# Designing a minibinder for ribosomal protein uL23

The target is large ribosomal subunit protein uL23 from Polaromonas sp.

Target sequence: MSAVNSKTKFDEGRLMQVLVAPIVSEKATMIADKTNAVTFKVLQDATKFEIKAAVQLMFKVDVQSVAVLNIKGKTKRFGKSVGRRDNIRKAYVTLKPGQELNLGGESA

Starting minibinder: DDAEERYRKFRRQARRWIRRLKRSPDPEARRLARELRRELRRLRRELGGSSEVLLIAEFEVKKLLVRAELLLERKRRNQ

This is the structural model for those sequences.
Amino acid sequence: MSAVNSKTKFDEGRLMQVLVAPIVSEKATMIADKTNAVTFKVLQDATKFEIKAAVQLMFKVDVQSVAVLNIKGKTKRFGKSVGRRDNIRKAYVTLKPGQELNLGGESA
Amino acid sequence: DDAEERYRKFRRQARRWIRRLKRSPDPEARRLARELRRELRRLRRELGGSSEVLLIAEFEVKKLLVRAELLLERKRRNQ
Repeated sequence: MSAVNSKTKFDEGRLMQVLVAPIVSEKATMIADKTNAVTFKVLQDATKFEIKAAVQLMFKVDVQSVAVLNIKGKTKRFGKSVGRRDNIRKAYVTLKPGQELNLGGESA
Repeated sequence: DDAEERYRKFRRQARRWIRRLKRSPDPEARRLARELRRELRRLRRELGGSSEVLLIAEFEVKKLLVRAELLLERKRRNQ
């Protein structure tokens, strides 16, 4: 990866890594109902543009906007391993009207 | 409710992609086939679980199906 061209092109391999997991919570459900937005945990260094591209690639939908939120992780003590804090980067991905994400995997 | 039906659809798609991946000479395709089989087994185990765990497992299978499509589409274009 010697070329630094992230602003001009998105590598498909990179985009497939950007979306870590869907976030399922009462708050995420309320947001989806109100704003047609789906919530994802994303990589810490993922940009709004990468997240938009990743969602469009994976689900073949049109994305209206992306908002990101960084949640500072709790200090953790793992047995022998010390101090690796798991920060969480959330993305709220708003779909264009009439678009829907099938996280339950209804694929044709 | 319809989790078993969704699983059967995922299983059908996954089996089709695994066969294609195993025919590829690309070592990444073989690794991806193993990952897809593993995640499909996990999804099957989670059918009776919470909807949160089930959706996460389905998402992991979906990611692998998309990766398989992208990998094999690149190869097909070079034929």

Every structure and every statement about binding here comes from computation rather than experiment.

Variant 1. In the binder's third helix, leucine 55 to alanine and lysine 62 to histidine give higher predicted affinity than the start. Lys62 rested against target Met58 and Phe59. His62 keeps the Phe59 contact, reaches target Gly104 and hydrogen bonds to the backbones of Met58 and Gly104, while Ala55 gives up only glancing contacts. The hydrogen bonds may explain the gain, though the substitutions are not tested separately. This becomes the running best.

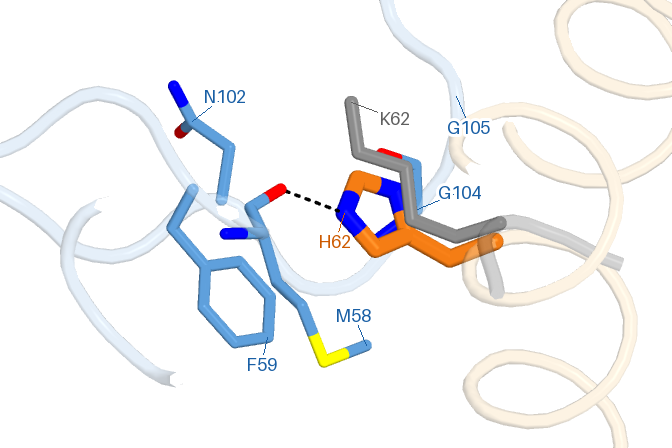
Lysine 62 to histidine near target Met58, Phe59 and Gly104, with the old side chain gray, the new one orange and target residues blue. Throughout, dashed lines are the polar contacts of just the one model drawn; the description keeps to bonds found in a majority of the models.

Variant 2. Leucine 65 to phenylalanine and arginine 77 to glutamate, both in the third helix, leave predicted binding about level with the running best. Neither original residue holds the target steadily. The larger Phe65 reaches target Gly104, but the added contact brings no evident benefit, and the pair is dropped.

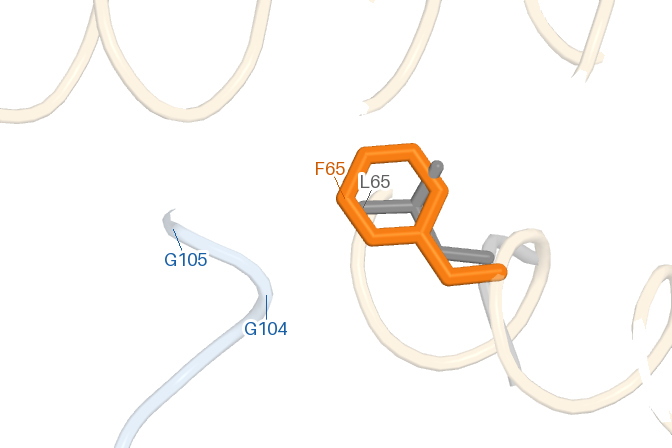
Leucine 65 to phenylalanine beside target Gly104 and Gly105.

Variant 3. With serine 51 to tryptophan, glutamate 69 to tyrosine and arginine 76 to tryptophan, the binder ranks far lower. Its Ser51 grazed target Val24, Glu69 formed a salt bridge with target Lys60, and Arg76 had no lasting contact. The new complex cannot be placed reliably, so crowding by three large rings is only a possible explanation.

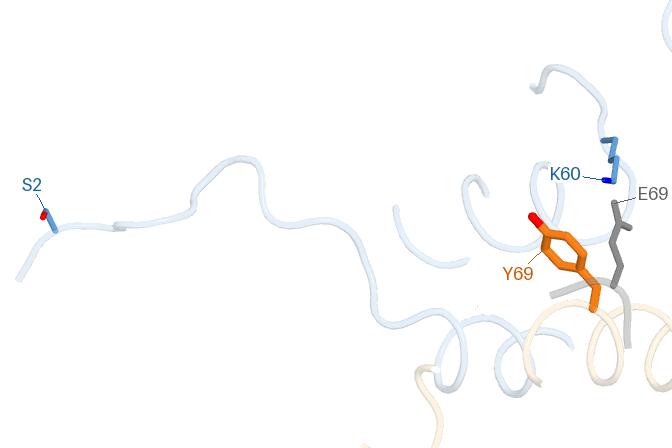
Glutamate 69 to tyrosine near target Ser2 and Lys60.

Variant 4. Phenylalanine 10 to histidine in the first helix, with glutamate 52 to proline and alanine 55 to glycine in the third, makes predicted binding much weaker. Binder Phe10 lay against target Leu103 and Gly104, whereas His10 keeps only Leu103. Binder His62 also lets go of Gly104, and Pro52 loses a faint contact with target Val24. Proline and glycine both tend to destabilize helices, which may add to the cost.

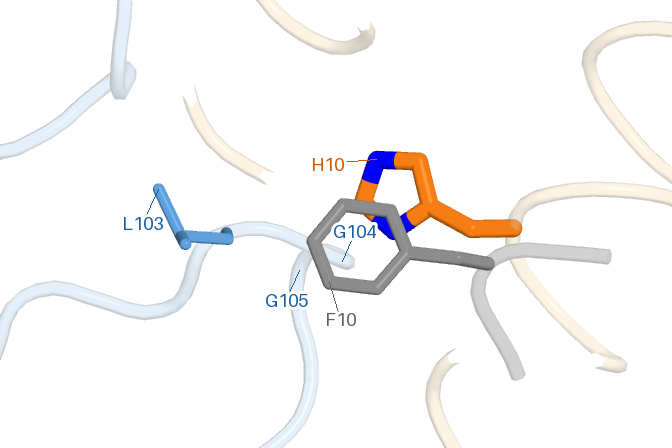
Phenylalanine 10 to histidine beside target Leu103, Gly104 and Gly105.

Variant 5. The binder takes phenylalanine 59 to valine and arginine 77 to methionine, and predicted affinity is far lower. Its Phe59, in the third helix, sits among target Leu19, Ala21, Pro22, Phe40, Met58 and Phe59, while Arg77 is outside the interface. No dependable binding arrangement emerges. Valine is probably too small to fill this hydrophobic pocket.

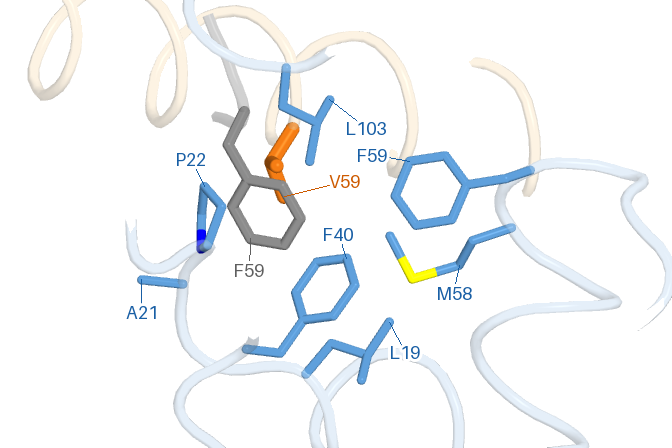
Binder phenylalanine 59 to valine among target Leu19, Ala21, Pro22, Phe40, Met58 and Phe59.

Variant 6. Phenylalanine 59 to leucine, valine 66 to isoleucine and glutamate 69 to lysine together rank much lower. Binder Leu59 keeps only target Ala21 and Pro22 from the pocket, suggesting that a greasy side chain alone is not enough. Ile66 preserves the contacts with target Met16 and Met58, but Lys69 puts a positive charge beside target Lys60. Binder Lys63 gains contacts with target Met16 and Leu19 as binder Leu70 slips off Met16 and Leu57.

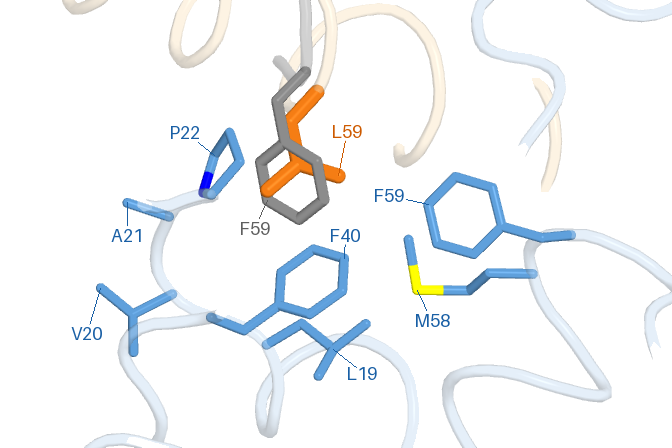
Binder phenylalanine 59 to leucine near target Ala21, Pro22, Phe40 and Met58.

Variant 7. Glutamate 4 to methionine and glutamate 5 to arginine, in the first helix, leave predicted affinity essentially unchanged. Neither position engages the target before or after. Binder His62 stops resting on target Gly104, at no apparent cost. The running best stays as it is.

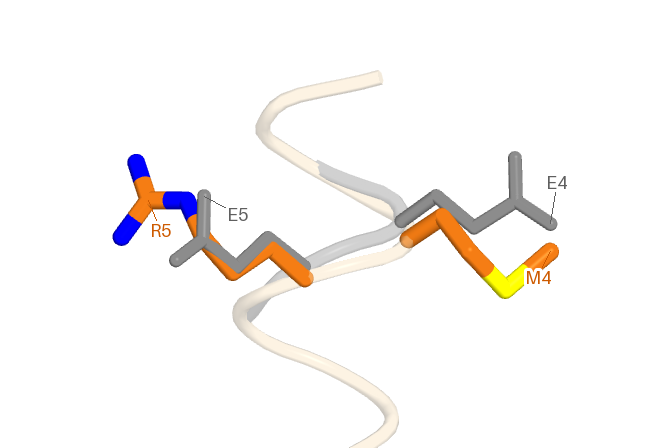
Glutamate 4 to methionine and glutamate 5 to arginine, with no target residue close enough to draw.

Variant 8. After phenylalanine 10 to asparagine and lysine 63 to proline, predicted binding is far weaker. Binder Phe10 covered target Leu103 and Gly104, and Lys63 leaned on target Met58. The variant's placement is uncertain, but either change could be responsible: asparagine removes hydrophobic surface, and proline interrupts backbone hydrogen bonding within the main binding helix.

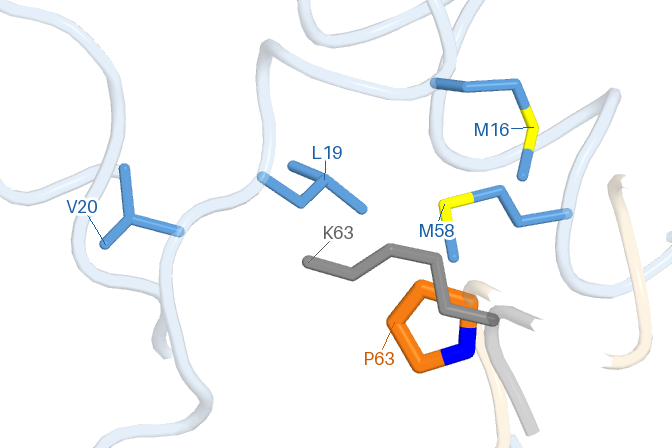
Lysine 63 to proline, laid onto the earlier design's pose, near target Met16, Leu19, Val20 and Met58.

Variant 9. Glutamate 69 to lysine returns with lysine 75 to isoleucine, and the variant ranks about the same as the running best. Binder Lys69 replaces the salt bridge to target Lys60 with a like-charge pairing, while position 75 stays clear of the target. The bridge therefore seems dispensable, which points to the loss of pocket contacts as a likelier problem in variant 6. Neither substitution is kept here.

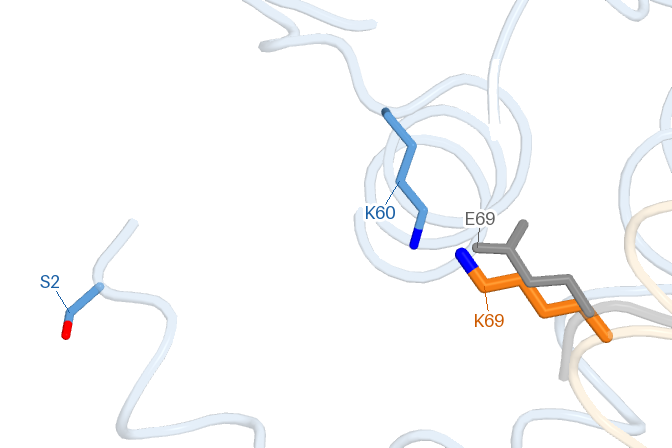
Glutamate 69 to lysine near target Ser2 and Lys60.

Variant 10. Leucine 70 to tyrosine with arginine 76 to valine, late in the third helix, gives lower predicted affinity. Binder Leu70 nestled against target Glu12, Met16 and Leu57. Tyr70 adds a hydrogen bond to Glu12 but loses Leu57, and position 76 makes no steady contact in either form. The polar gain may not repay the lost hydrophobic fit.

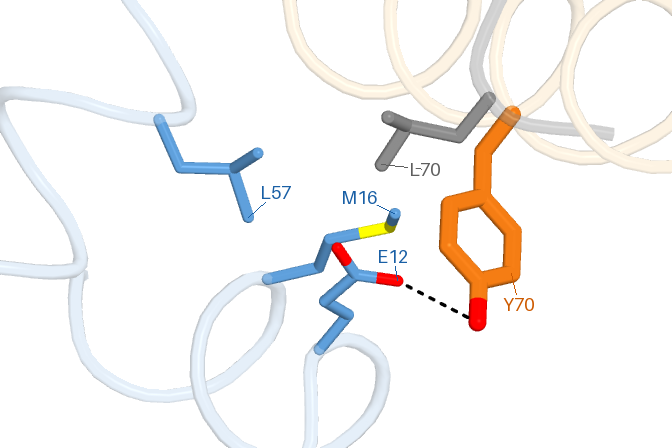
Leucine 70 to tyrosine beside target Glu12, Met16 and Leu57.

Variant 11. Histidine 62 to methionine and lysine 63 to isoleucine rank far lower. Methionine cannot reproduce the hydrogen bonds from binder His62 to the target backbone, and branched isoleucine may fit against target Met58 less easily than flexible lysine. Both ideas are inferences, since the modelled complex is unreliable.

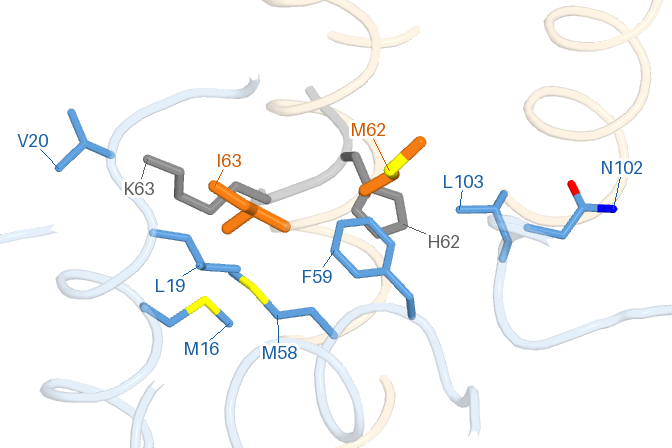
Histidine 62 to methionine and lysine 63 to isoleucine near target Met16, Leu19, Met58 and Phe59.

Variant 12. Aspartate 1 to serine at the binder's N terminus, with glutamate 5 to arginine, makes predicted binding stronger. Neither position has a steady target contact, and binder His62 again stops resting on target Gly104, so the contacts do not explain the gain. Arg5 brought no improvement alongside Met4 in variant 7, so Ser1 or this particular pairing may matter. Both substitutions join the running best.

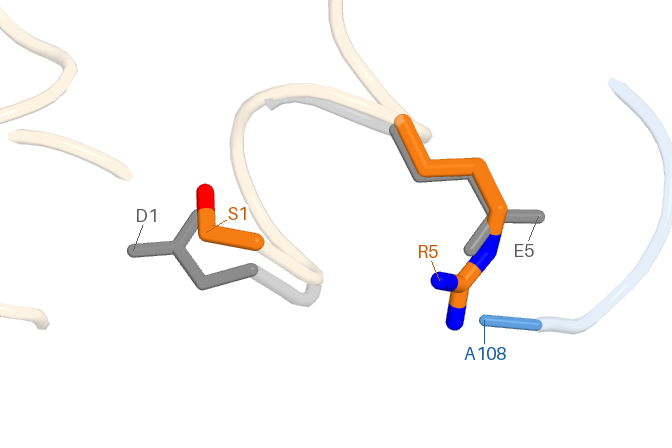
Glutamate 5 to arginine and aspartate 1 to serine, with target Ala108.

Variant 13. With phenylalanine 10 to aspartate and phenylalanine 59 to aspartate in the binder, predicted affinity is much lower. The two rings covered target Leu103 and the pocket around target Phe40, respectively, and without them no convincing complex forms. Small, charged side chains would lose that packing and be costly to bury away from water.

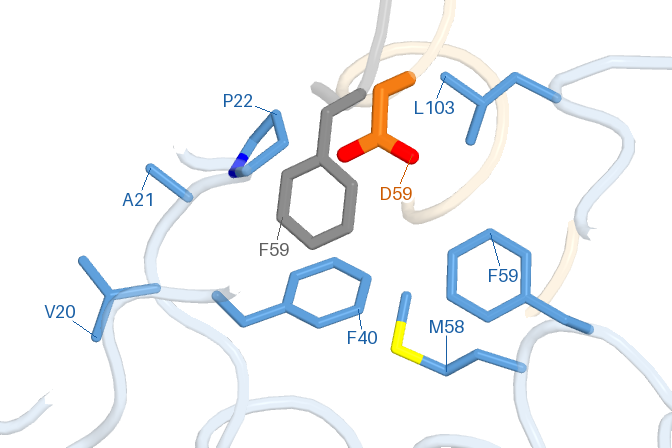
Binder phenylalanine 59 to aspartate, laid onto the earlier design's pose, near target Ala21, Pro22, Phe40 and Met58.

Variant 14. Lysine 9 to asparagine, leucine 64 to alanine and lysine 75 to isoleucine together rank higher. In the first helix, binder Lys9 only brushed target Glu106, whereas Asn9 hydrogen bonds to the backbone of target Gly104 and lies against Gly105. A short amide suits a glycine-rich loop with accessible backbone. Positions 64 and 75 have no steady contacts, making Asn9 the likeliest contributor, though it is not isolated. All three enter the running best.

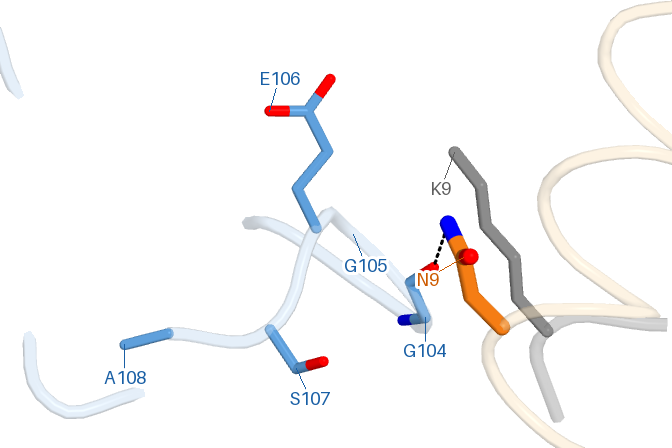
Lysine 9 to asparagine beside target Gly104, Gly105 and Glu106.

Variant 15. Predicted binding is weaker with phenylalanine 59 to tryptophan and glutamate 60 to alanine. Binder Trp59 retains most pocket contacts and hydrogen bonds to the backbones of target Leu19 and Val20, but loses Ala21. Ala60 gives up a light touch on Val20, and binder Asn9 comes off target Gly105, although binder Arg67 picks up target Met16. The larger ring may shift how the binder sits.

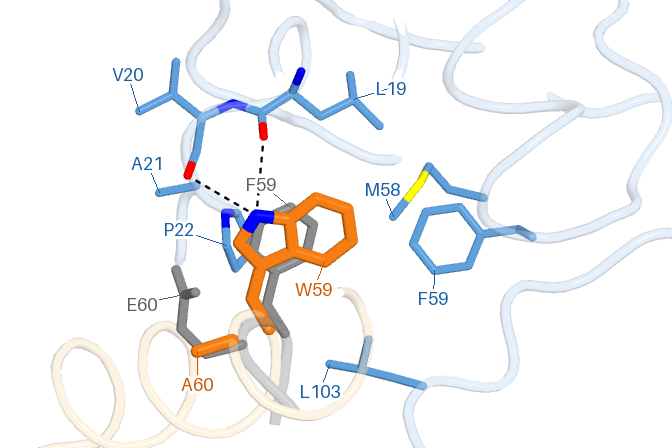
Binder phenylalanine 59 to tryptophan and glutamate 60 to alanine near target Leu19, Val20, Ala21 and Pro22.

Variant 16. Histidine 62 to methionine, now with lysine 63 to phenylalanine, yields far lower predicted affinity. In the running best, binder His62 hydrogen bonds to the backbone of target Met58 and touches Met58, Phe59 and Leu103, while binder Lys63 also rests on Met58. The variant has no trustworthy placement. It shares the loss of histidine with variant 11, but both also replace Lys63, so the cause stays open.

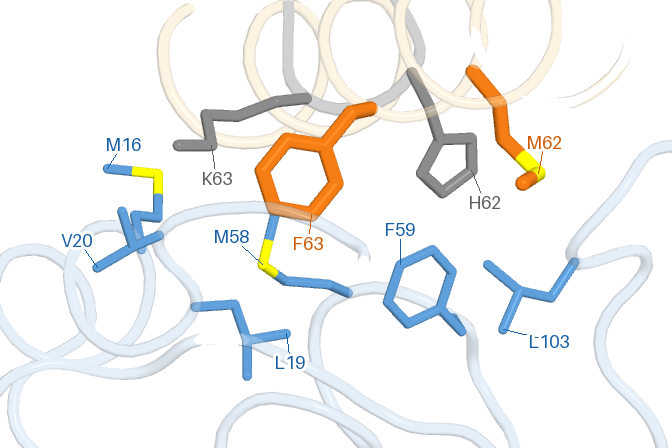
Lysine 63 to phenylalanine and histidine 62 to methionine near target Met16, Leu19, Met58 and Phe59.

Variant 17. Glutamate 60 to isoleucine and lysine 63 to threonine rank much lower, again without a reliable complex. Binder Glu60 only skimmed target Val20, and His62 is retained, which raises suspicion about losing Lys63 against target Met58. Two branched residues with modest helix preference could also unsettle the third helix.

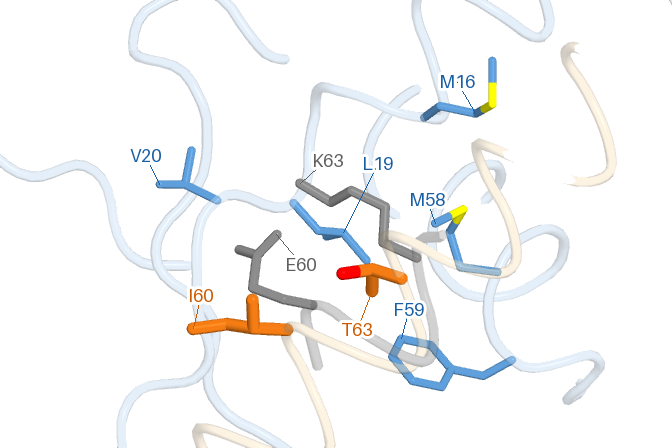
Lysine 63 to threonine and glutamate 60 to isoleucine near target Met16, Leu19, Val20 and Met58.

The best design overall is variant 14, which ranks far higher than the start and has a confidently predicted interface. It carries Ser1, Arg5, Asn9, Ala55, His62, Ala64 and Ile75.

Final sequence: SDAERRYRNFRRQARRWIRRLKRSPDPEARRLARELRRELRRLRRELGGSSEVLAIAEFEVHKALVRAELLLERIRRNQ

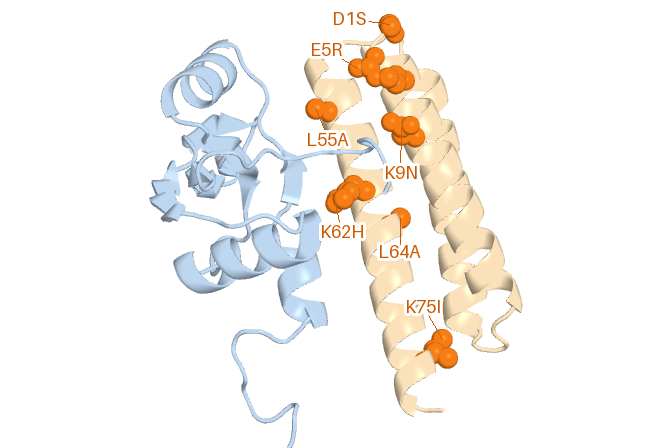
The final complex, with the target pale blue, the binder pale orange and side chains that differ from the start as orange spheres.

Against this target, the predictions favor a hydrophobic helical face flanked by hydrogen bonds to the target backbone. At binder position 59 they favor phenylalanine, filling the pocket of target Leu19, Ala21, Pro22, Phe40, Met58 and Phe59. Variants with smaller, charged or larger residues there all rank lower, though each carries other substitutions. Binder Val66 and Leu70 extend the aliphatic surface over target Met16, Met58 and Leu57, and binder Phe10 covers target Leu103 and Gly104.

The preferred polar residues are binder His62, bonded to the backbone of target Met58, and Asn9, bonded to that of target Gly104. A long, flexible lysine appears worth keeping at binder position 63, whereas the salt bridge from binder Glu69 seems optional. The predictions argue against proline or glycine in the binding helix, polar replacements for either interface phenylalanine, and trading hydrophobic fit for an extra hydrogen bond.